# Mutating a minibinder against a LysR-type protein

The target was an HTH LysR-type domain-containing protein from Pseudomonadota, possibly just one domain of it: MSVQPPRPRLPPLNALRAFEAAARHESFLHAAEELGVTPGAVAQQVKALEAWLRYPLFIRLAQGLRLTERGRAVLPALAGAFDALGLAVQEMRAASLRQEIRIAALPCLAQLWLAPRLARLRAAFPGLQVSVTAQEQPPNMRREPFELALFYLDSPVPGAEAVVLAEDTLFPVCSPALLQAQPLAEPRDLARHVLLRDTAWAGDWPAWLDAAGVAGIDPARGPAFSLYSLALQAAIEGGGVLIGRATLVDDPIRHGLLAAPLAPRLPAATRLTLLVPERLRHAPPMPELVAWMRAEAGR

The starting design was an 81-residue minibinder: MFFMLFKDEDLRIEMEEKDGKKYLKVIVSDEDPPNLRISAEGNTVTIKLDNLTVSYKAKSPIKMTVRRKGNTYYVKLTKKS

Here is the predicted structure of the unmutated complex.
């Protein structure tokens, strides 16, 4: 009879955790807040790890905390190991938890794409607890508790499968009432109109005006909005002309709230994209949920 | 002027942006608002009603103040500094 050899000896796991958190925050205080302990406890754990390793991981500065070169070199492997542990613990908990679907979405997508579909989503997947977080940046799908993310993207995101829901185009939109008050028959007519801007997509007007061959119009004079949804509502209410995205404005145009009086339609650099954590992609209910999202995008 | 940001059967969220500040109206259906919670933590404001949670994550830490008038909650969001 034989026994398997023991695993390699490790330093205390709490010391490794304290190091990883302190490195990521560059702060014992913030690491302590994350870990639910005191800053002194974090500092003590890091000191114990440095003693075990027999070299320092941090340099204390007057205005903060900095990794040593050796600390920086070893951090990626350790962070990856904690990511793997976190995923394993999520699997251990899944058998005893309610189904919960947490969705991160760009604010305009949360309002204009996802919200109108939420009633059907909840009907299609009864018993799910649905949570929607509107945020400007895609989440870290490996470390944040999101099962889905909905954003305009042009490139892969590490740790997630990117499901393209739609290609997109850019073009000016405005209310039909605005057109009755001030004609907009050709691109240079925009000089007589208020140009509504979204600060996150500040490049939209310059890109479209260039594609349309228009010089001498400065969109920076018009109102700027920190959320695209606010700019779009202003356009619907007759407040000016906005660069629309087909994926956001096709429905308002179909229902007569907006018109698109000018060509061209400029292909967008980014696409309407659903992010799914690679680990969850094939675990129920994700295949059905992704298929549902694709079907809704086709409607 | 307030613009509608979110609408569901029992929950409506409207926003106004003025002088760089964001103001929300959170409007619930009538009766007592039994399971409504509005909170801010770090850079995130969260509105929860029953099984629906709607959060907005700003670029920087925020503080909020909330006032209620009838079935409407008026929320002011300012940068924490």
């Amino acid at each position: 009879m034989s026994v398997q050899p023991p695993r390699p000896r490790l330093p205390p796991l709490n010391a490794l955790r304290a190091f990883e958190a302190a490195a990521r925050h560059e702060s014992f205080l913030h690491a302590a807040e994350e870990l639910g302990v005191t800053p002194g406890a974090v500092a003590q754990q890091v000191k114990a790890l440095e003693a075990w390793l027999r070299y320092p991981l941090f340099i204390r500065l007057a205005q903060g905390l900095r990794l040593t070169e050796r600390g920086r070199a070893v951090l990626p492997a350790l962070a990856g190991a904690f990511d793997a542990l976190g995923l394993a613990v999520q699997e251990m908990r899944a058998a005893s938890l309610r189904q919960e679907i947490r969705i991160a979405a760009l604010p305009c997508l949360a309002q204009l794409w996802l919200a109108p579909r939420l009633a059907r989503l909840r009907a299609a997947f009864p018993g799910l607890q649905v949570s929607v977080t509107a945020q400007e940046q895609p989440p870290n799908m490996r470390r944040e508790p999101f099962e889905l993310a909905l954003f305009y993207l042009d490139s892969p995101v590490p740790g997630a499968e990117a499901v393209v829901l739609a290609e997109d185009t850019l073009f000016p939109v405005c209310s039909p009432a605005l057109l009755q008050a001030q004609p907009l028959a050709e691109p240079r007519d925009l000089a007589r109109h208020v140009l509504l801007r979204d600060t996150a997509w500040a490049g939209d007007w310059p890109a479209w005006l260039d594609a349309a061959g228009v010089a001498g119009i400065d969109p920076a004079r018009g109102p700027a909005f920190s959320l695209y949804s606010l700019a779009l509502q202003a356009a619907i209410e007759g407040g000016g002309v906005l660069i629309g995205r087909a994926t956001l404005v096709d429905d308002p145009i179909r229902h007569g709230l907006l018109a698109a009086p000018l060509a061209p339609r400029l292909p967008a650099a980014t696409r309407l994209t659903l992010l799914v954590p690679e680990r969850l992609r094939h675990a129920p209910p994700m295949p059905e949920l992704v298929a549902w999202m694709r079907a809704e995008a086709g409607r | 002027m307030f613009f509608m940001l979110f609408k569901d059967e029992d929950l409506r969220i409207e926003m106004e942006e003025k002088d760089g500040k964001k103001y929300l109206k959170v409007i619930v259906s009538d009766e007592d608002p039994p399971n409504l919670r509005i909170s801010a933590e770090g850079n995130t404001v969260t509105i929860k009603l029953d099984n629906l949670t709607v959060s907005y994550k700003a670029k920087s830490p925020i503080k909020m103040t909330v006032r209620r008038k009838g079935n409407t909650y008026y929320v002011k969001l300012t940068k924490k500094s």

The site combined a target strand, running from Gln129 to Ala134, with neighbouring helices and loops. Binder strand 6 lay alongside that strand, with Thr53, Ser55 and Lys57 hydrogen-bonding backbone to backbone. Binder strand 1 reached the helices, placing Phe3 against target Leu230 and Gln233, Phe6 against Ala115 and Leu118, and Asp8 in a salt bridge with Arg122.

All structures and binding effects described here were inferred by computation, and none was observed experimentally. Each mutant was built on the best design so far, called the reference, and compared with it.

## 1. Met4→Thr and Lys57→Val

This mutant came out behind the starting design in the prediction and could not be placed reliably on the target. In strand 1, Met4 had made a backbone hydrogen bond to target Gln111. In strand 6, Lys57 had bonded to the backbone of target Ala134, rested against Gln135 and formed a salt bridge with Glu144. Short, uncharged valine cannot supply that bridge, a plausible cost, although threonine may also have contributed. Neither mutation was kept.

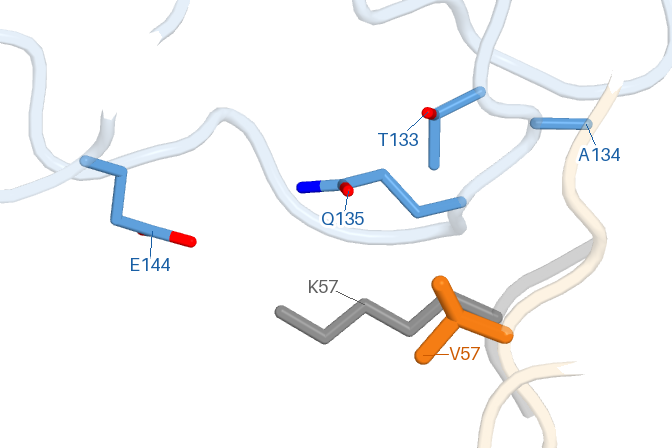
Lys57→Val near target Thr133, Ala134, Gln135 and Glu144, with the old side chain gray, the new one orange and target residues blue. Dashes in these pictures mark polar contacts in a single prediction; only those that persist from model to model count as bonds in the text.

## 2. Ser55→Ala and Lys59→Gln

The prediction put this pair ahead, and it became the reference. Like serine, Ala55 bonded to the backbone of target Val132 and Ala134 and lay against Thr133. In a binder loop, Gln59 only grazed target Glu136, on which lysine had rested. Elsewhere, binder Met1 gained contact with target Gln233 and Ala234, and binder Phe3 with Leu227. Those gains may have helped, but the contacts at the mutated positions did not explain the result.

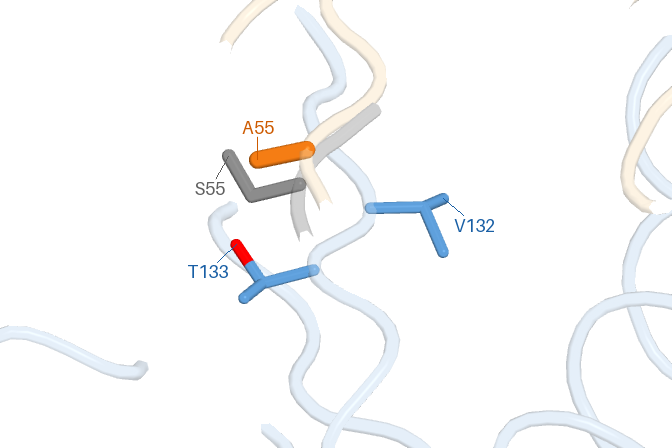
Ser55→Ala beside target Val132 and Thr133.

## 3. Asp10→Leu and Leu49→Val

These mutations came out ahead in the prediction, and both were carried forward. Loop residue Asp10 had made no lasting target contact, whereas leucine brushed target Arg122. Position 49, in strand 5, stayed off the interface.

Binder Glu9 gained a salt bridge to Arg122 and binder Met15 met target Leu227, while the contacts gained in mutant 2 disappeared. Removing a negative charge next to Glu9 may have helped it settle against the arginine, though neither mutation was tested alone.

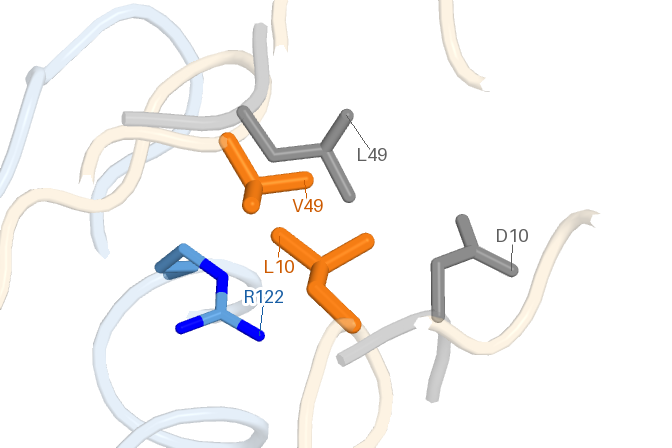
Asp10→Leu and Leu49→Val, shown with target Arg122.

## 4. Phe3→Lys and Ala55→Pro

This mutant came out far behind in the prediction, with no trustworthy binding position, and was discarded. Phe3 had covered target Leu230 and Gln233, and a flexible, charged lysine is a poor substitute for a ring on a leucine surface. Proline lacks the backbone NH that Ala55 offered for pairing with the target strand. Either change could have disrupted the interface.

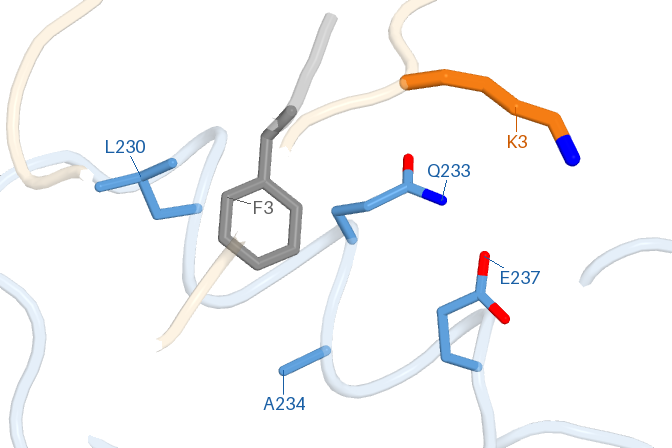
Phe3→Lys with target Leu230, Gln233, Ala234 and Glu237.

## 5. Leu10→Asp and Ala55→Ser

Restoring these two starting residues left the mutant behind in the prediction, so the reference stood. Ser55 preserved the strand contacts of alanine, but Asp10 lost leucine's light touch on target Arg122. The salt bridge from binder Glu9 to Arg122 vanished, as did the contact of binder Phe6 with target Ala110, while binder Met1 picked up target Glu237. The losses made position 10 the likelier cause.

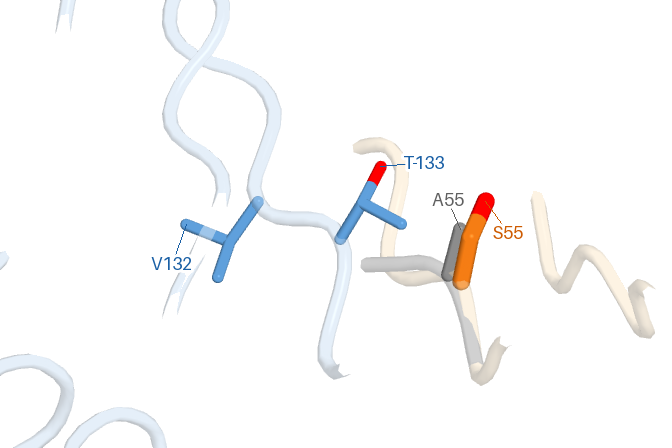
Ala55→Ser next to target Val132 and Thr133.

## 6. Tyr56→Phe

This single mutation came out ahead in the prediction and joined the reference. Both rings, in strand 6, sat against target Ala134, and the only contact that changed was the loss of binder Met15 from target Leu227. Removing the hydroxyl may have suited a nonpolar environment, but the contacts themselves offered no explanation.

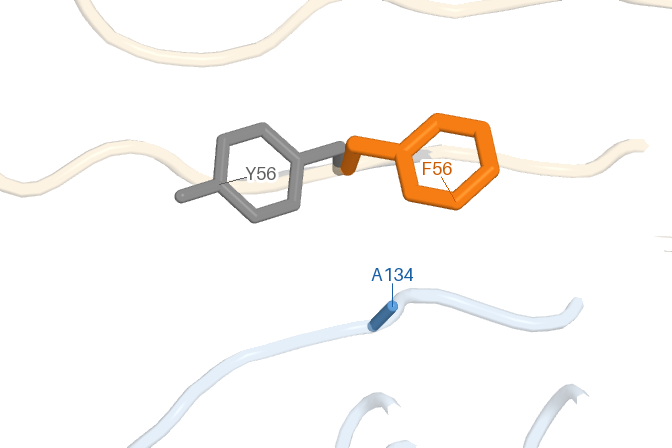
Tyr56→Phe beside target Ala134.

## 7. Ala55→Ser

On its own, this mutation came out about level in the prediction, and Ala55 stayed. Both residues bonded to target Val132 and Ala134 and touched Thr133. Strand pairing uses backbone atoms, so either small side chain could apparently serve. This strengthened the suspicion that Asp10 had held back mutant 5, although the reference had since acquired Phe56.

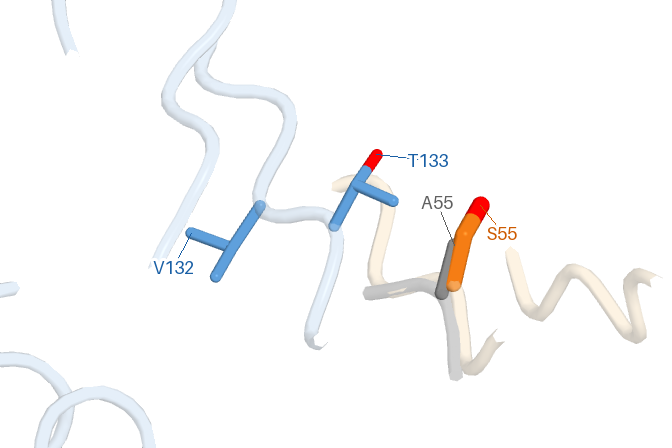
Ala55→Ser with target Val132 and Thr133.

## 8. Gln59→Lys

The prediction placed this mutant roughly even with the reference, which kept Gln59. Glutamine had only skimmed target Glu136, and lysine made no persistent contact, so a nearby opposite charge did not guarantee a salt bridge. Neither mutation from mutant 2 had now mattered much when reversed alone, leaving that earlier gain without a clear owner.

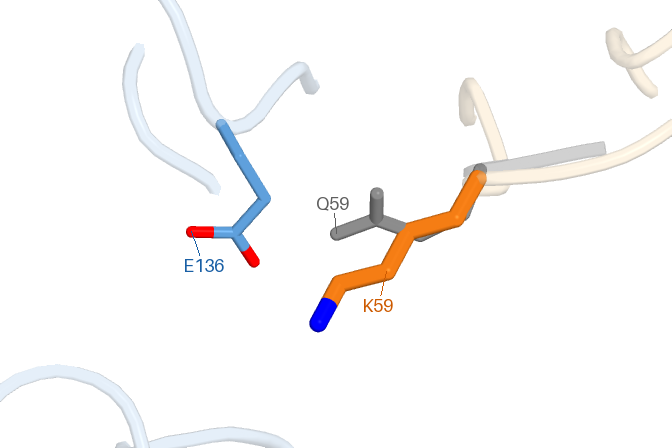
Gln59→Lys near target Glu136.

## 9. Met4→Ser and Asp50→Glu

Together these came out ahead in the prediction and gave a new reference. Ser4 retained the hydrogen bond to target Gln111, which relied on the backbone and evidently did not need methionine. Loop residue Asp50 had brushed target Gln129, while glutamate made no steady contact. Nothing in these contacts accounted for the gain. Tolerance of serine did hint that losing Lys57 had mattered more in mutant 1, though branched threonine could behave differently.

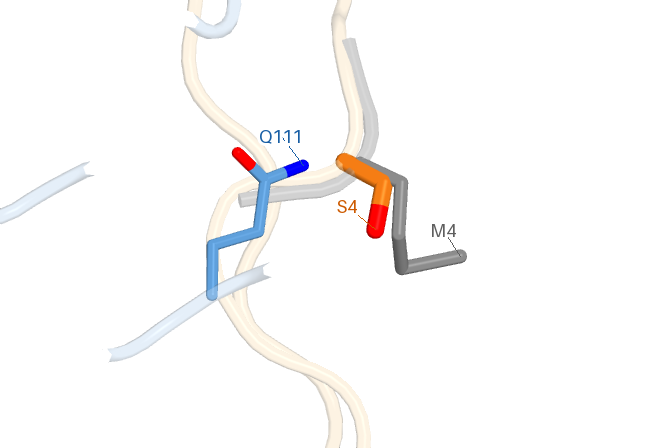
Met4→Ser beside target Gln111.

## 10. Glu9→Met and Leu52→Tyr

In the prediction this pair came out far behind, with no dependable placement on the target, and it was dropped. Loop residue Glu9 had rested on target Ala119 and paired with Arg122, a charge interaction methionine cannot make. Leu52, in strand 6, had lightly touched target Leu118, Arg122 and Val130, where a bulkier tyrosine may not have fitted. The two effects could not be separated.

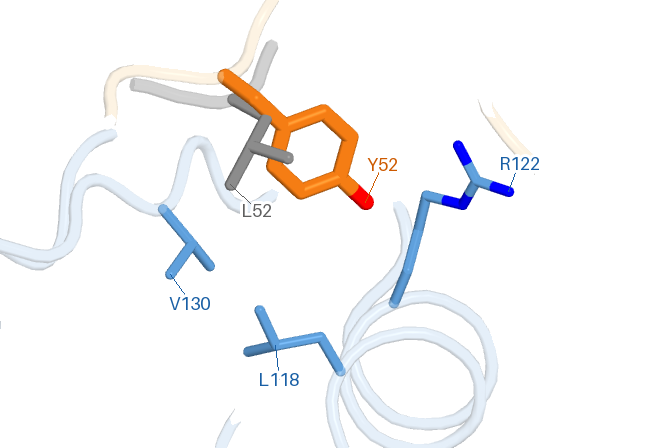
Leu52→Tyr among target Leu118, Arg122 and Val130.

## 11. Met15→Gly and Phe56→Ile

This mutant finished far behind in the prediction, and the reference was unchanged. Met15, in strand 2, had by now been lying against target Leu230, and glycine gave up that contact. Ile56 only grazed target Ala134, which both aromatic rings had covered. Reduced nonpolar contact at both places probably hurt, and flexible glycine may also have loosened the binder's sheet.

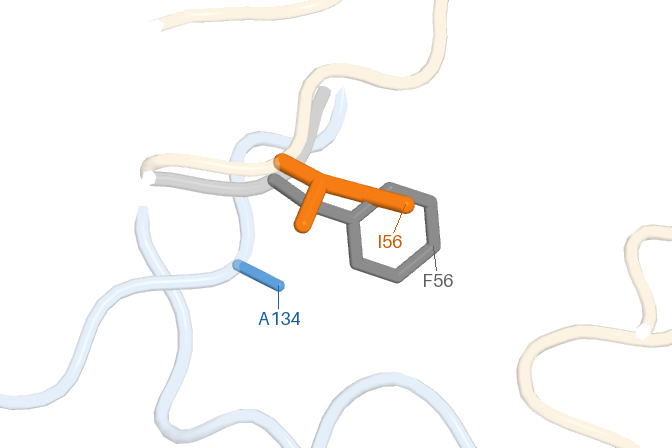
Phe56→Ile next to target Ala134.

## 12. Phe3→His, Leu36→Thr and Thr46→Ser

The triple mutant came out ahead in the prediction, and all three changes were kept. His3 still lay against target Leu230 but lost phenylalanine's contact with Gln233, suggesting that a smaller, more polar ring was enough. Positions 36 and 46, in strands 4 and 5, had no regular target contact before or after. The contacts left the improvement unexplained, and no single mutation could be credited.

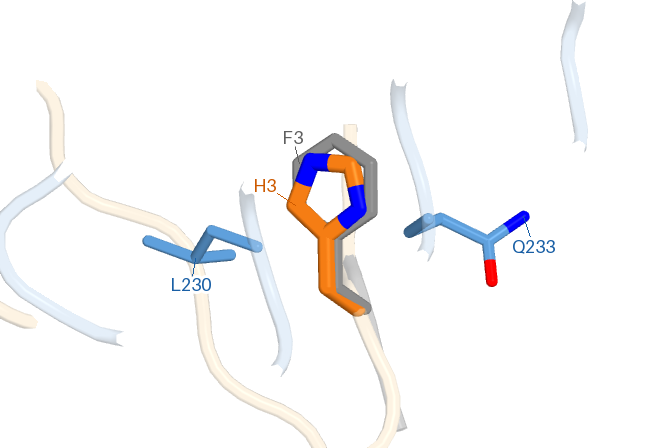
Phe3→His with target Leu230 and Gln233, the old binder overlaid on the new pose.

## 13. Glu14→Leu and Gln59→Lys

This pair came out neither clearly ahead nor behind in the prediction and was not adopted. Neither position 14, in strand 2, nor position 59 held a contact with the target in either design. Changing charge away from the interface seemed to matter little here, in agreement with mutant 8.

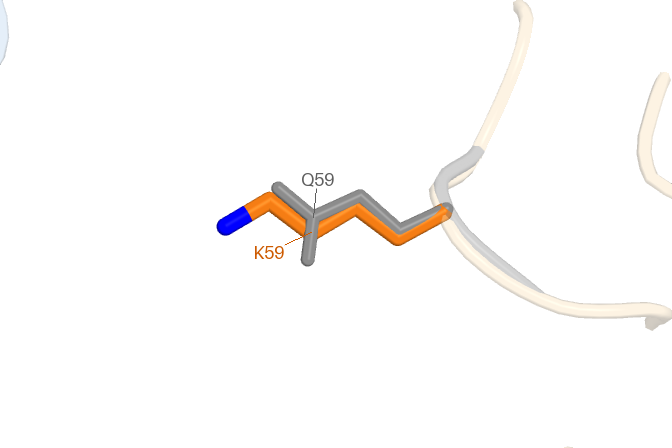
Gln59→Lys, with the old binder overlaid on the new pose and no target residue near enough to draw.

## 14. Phe6→Gly and Lys57→Arg

The prediction left this mutant far behind, without a credible bound arrangement, and it was set aside. Phe6 had spanned target Ala110, Ala115 and Leu118, a nonpolar patch that glycine has no side chain to cover. Arginine preserved the charge that Lys57 had presented to target Glu144, though in a bulkier shape. Losing the ring was the likelier cause, but arginine was never tested alone.

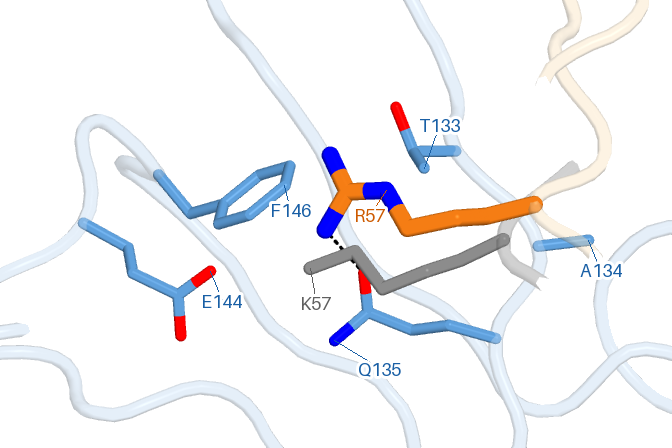
Lys57→Arg with target Thr133, Ala134, Gln135, Glu144 and Phe146.

## What this target wants from a binder

The best design was mutant 12, which came out far ahead of the start in the prediction and had a confidently modelled interface. Its sequence was: MFHSLFKDELLRIEMEEKDGKKYLKVIVSDEDPPNTRISAEGNTVSIKVENLTVAFKAQSPIKMTVRRKGNTYYVKLTKKS

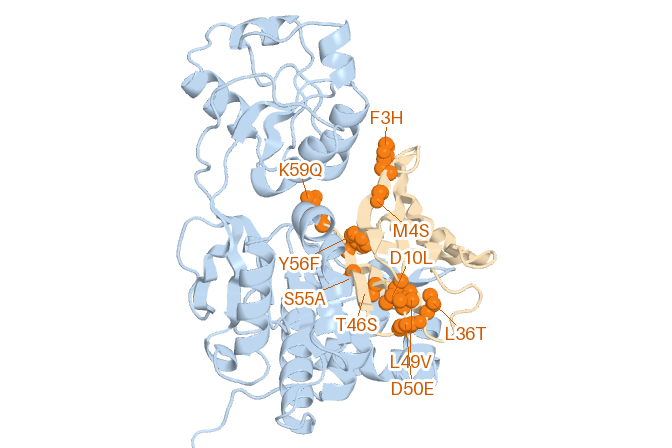
The final complex, with the target pale blue, the binder pale orange and side chains that differ from the start shown as orange spheres.

The predictions favored an unbroken strand pairing, with binder Asn51, Thr53, Ala55 and Lys57 bonding to the backbone of target Val130, Val132 and Ala134. Alanine or serine suited binder position 55, and serine sufficed at position 4 for the backbone bond to target Gln111.

Around that pairing, they favored rings and nonpolar side chains: binder Phe6 on target Ala110, Ala115 and Leu118, Leu52 on Leu118 and Val130, Phe56 on Ala134, and histidine or phenylalanine at position 3 on Leu230. Charges complemented these contacts, with binder Lys57 facing target Glu144 and binder Asp8 facing Arg122. Binder Leu10 also lay against that arginine, while Glu9 finished against target Ala119 without its earlier salt bridge. Binder position 59 accepted glutamine or lysine.

The predictions argued against proline in the pairing strand, glycine at binder positions 6 or 15, aspartate at 10, lysine at 3, tyrosine at 52, isoleucine at 56, and replacing Glu9 or Lys57. Each of these was tried alongside another mutation, so they remain cautions rather than individually established effects.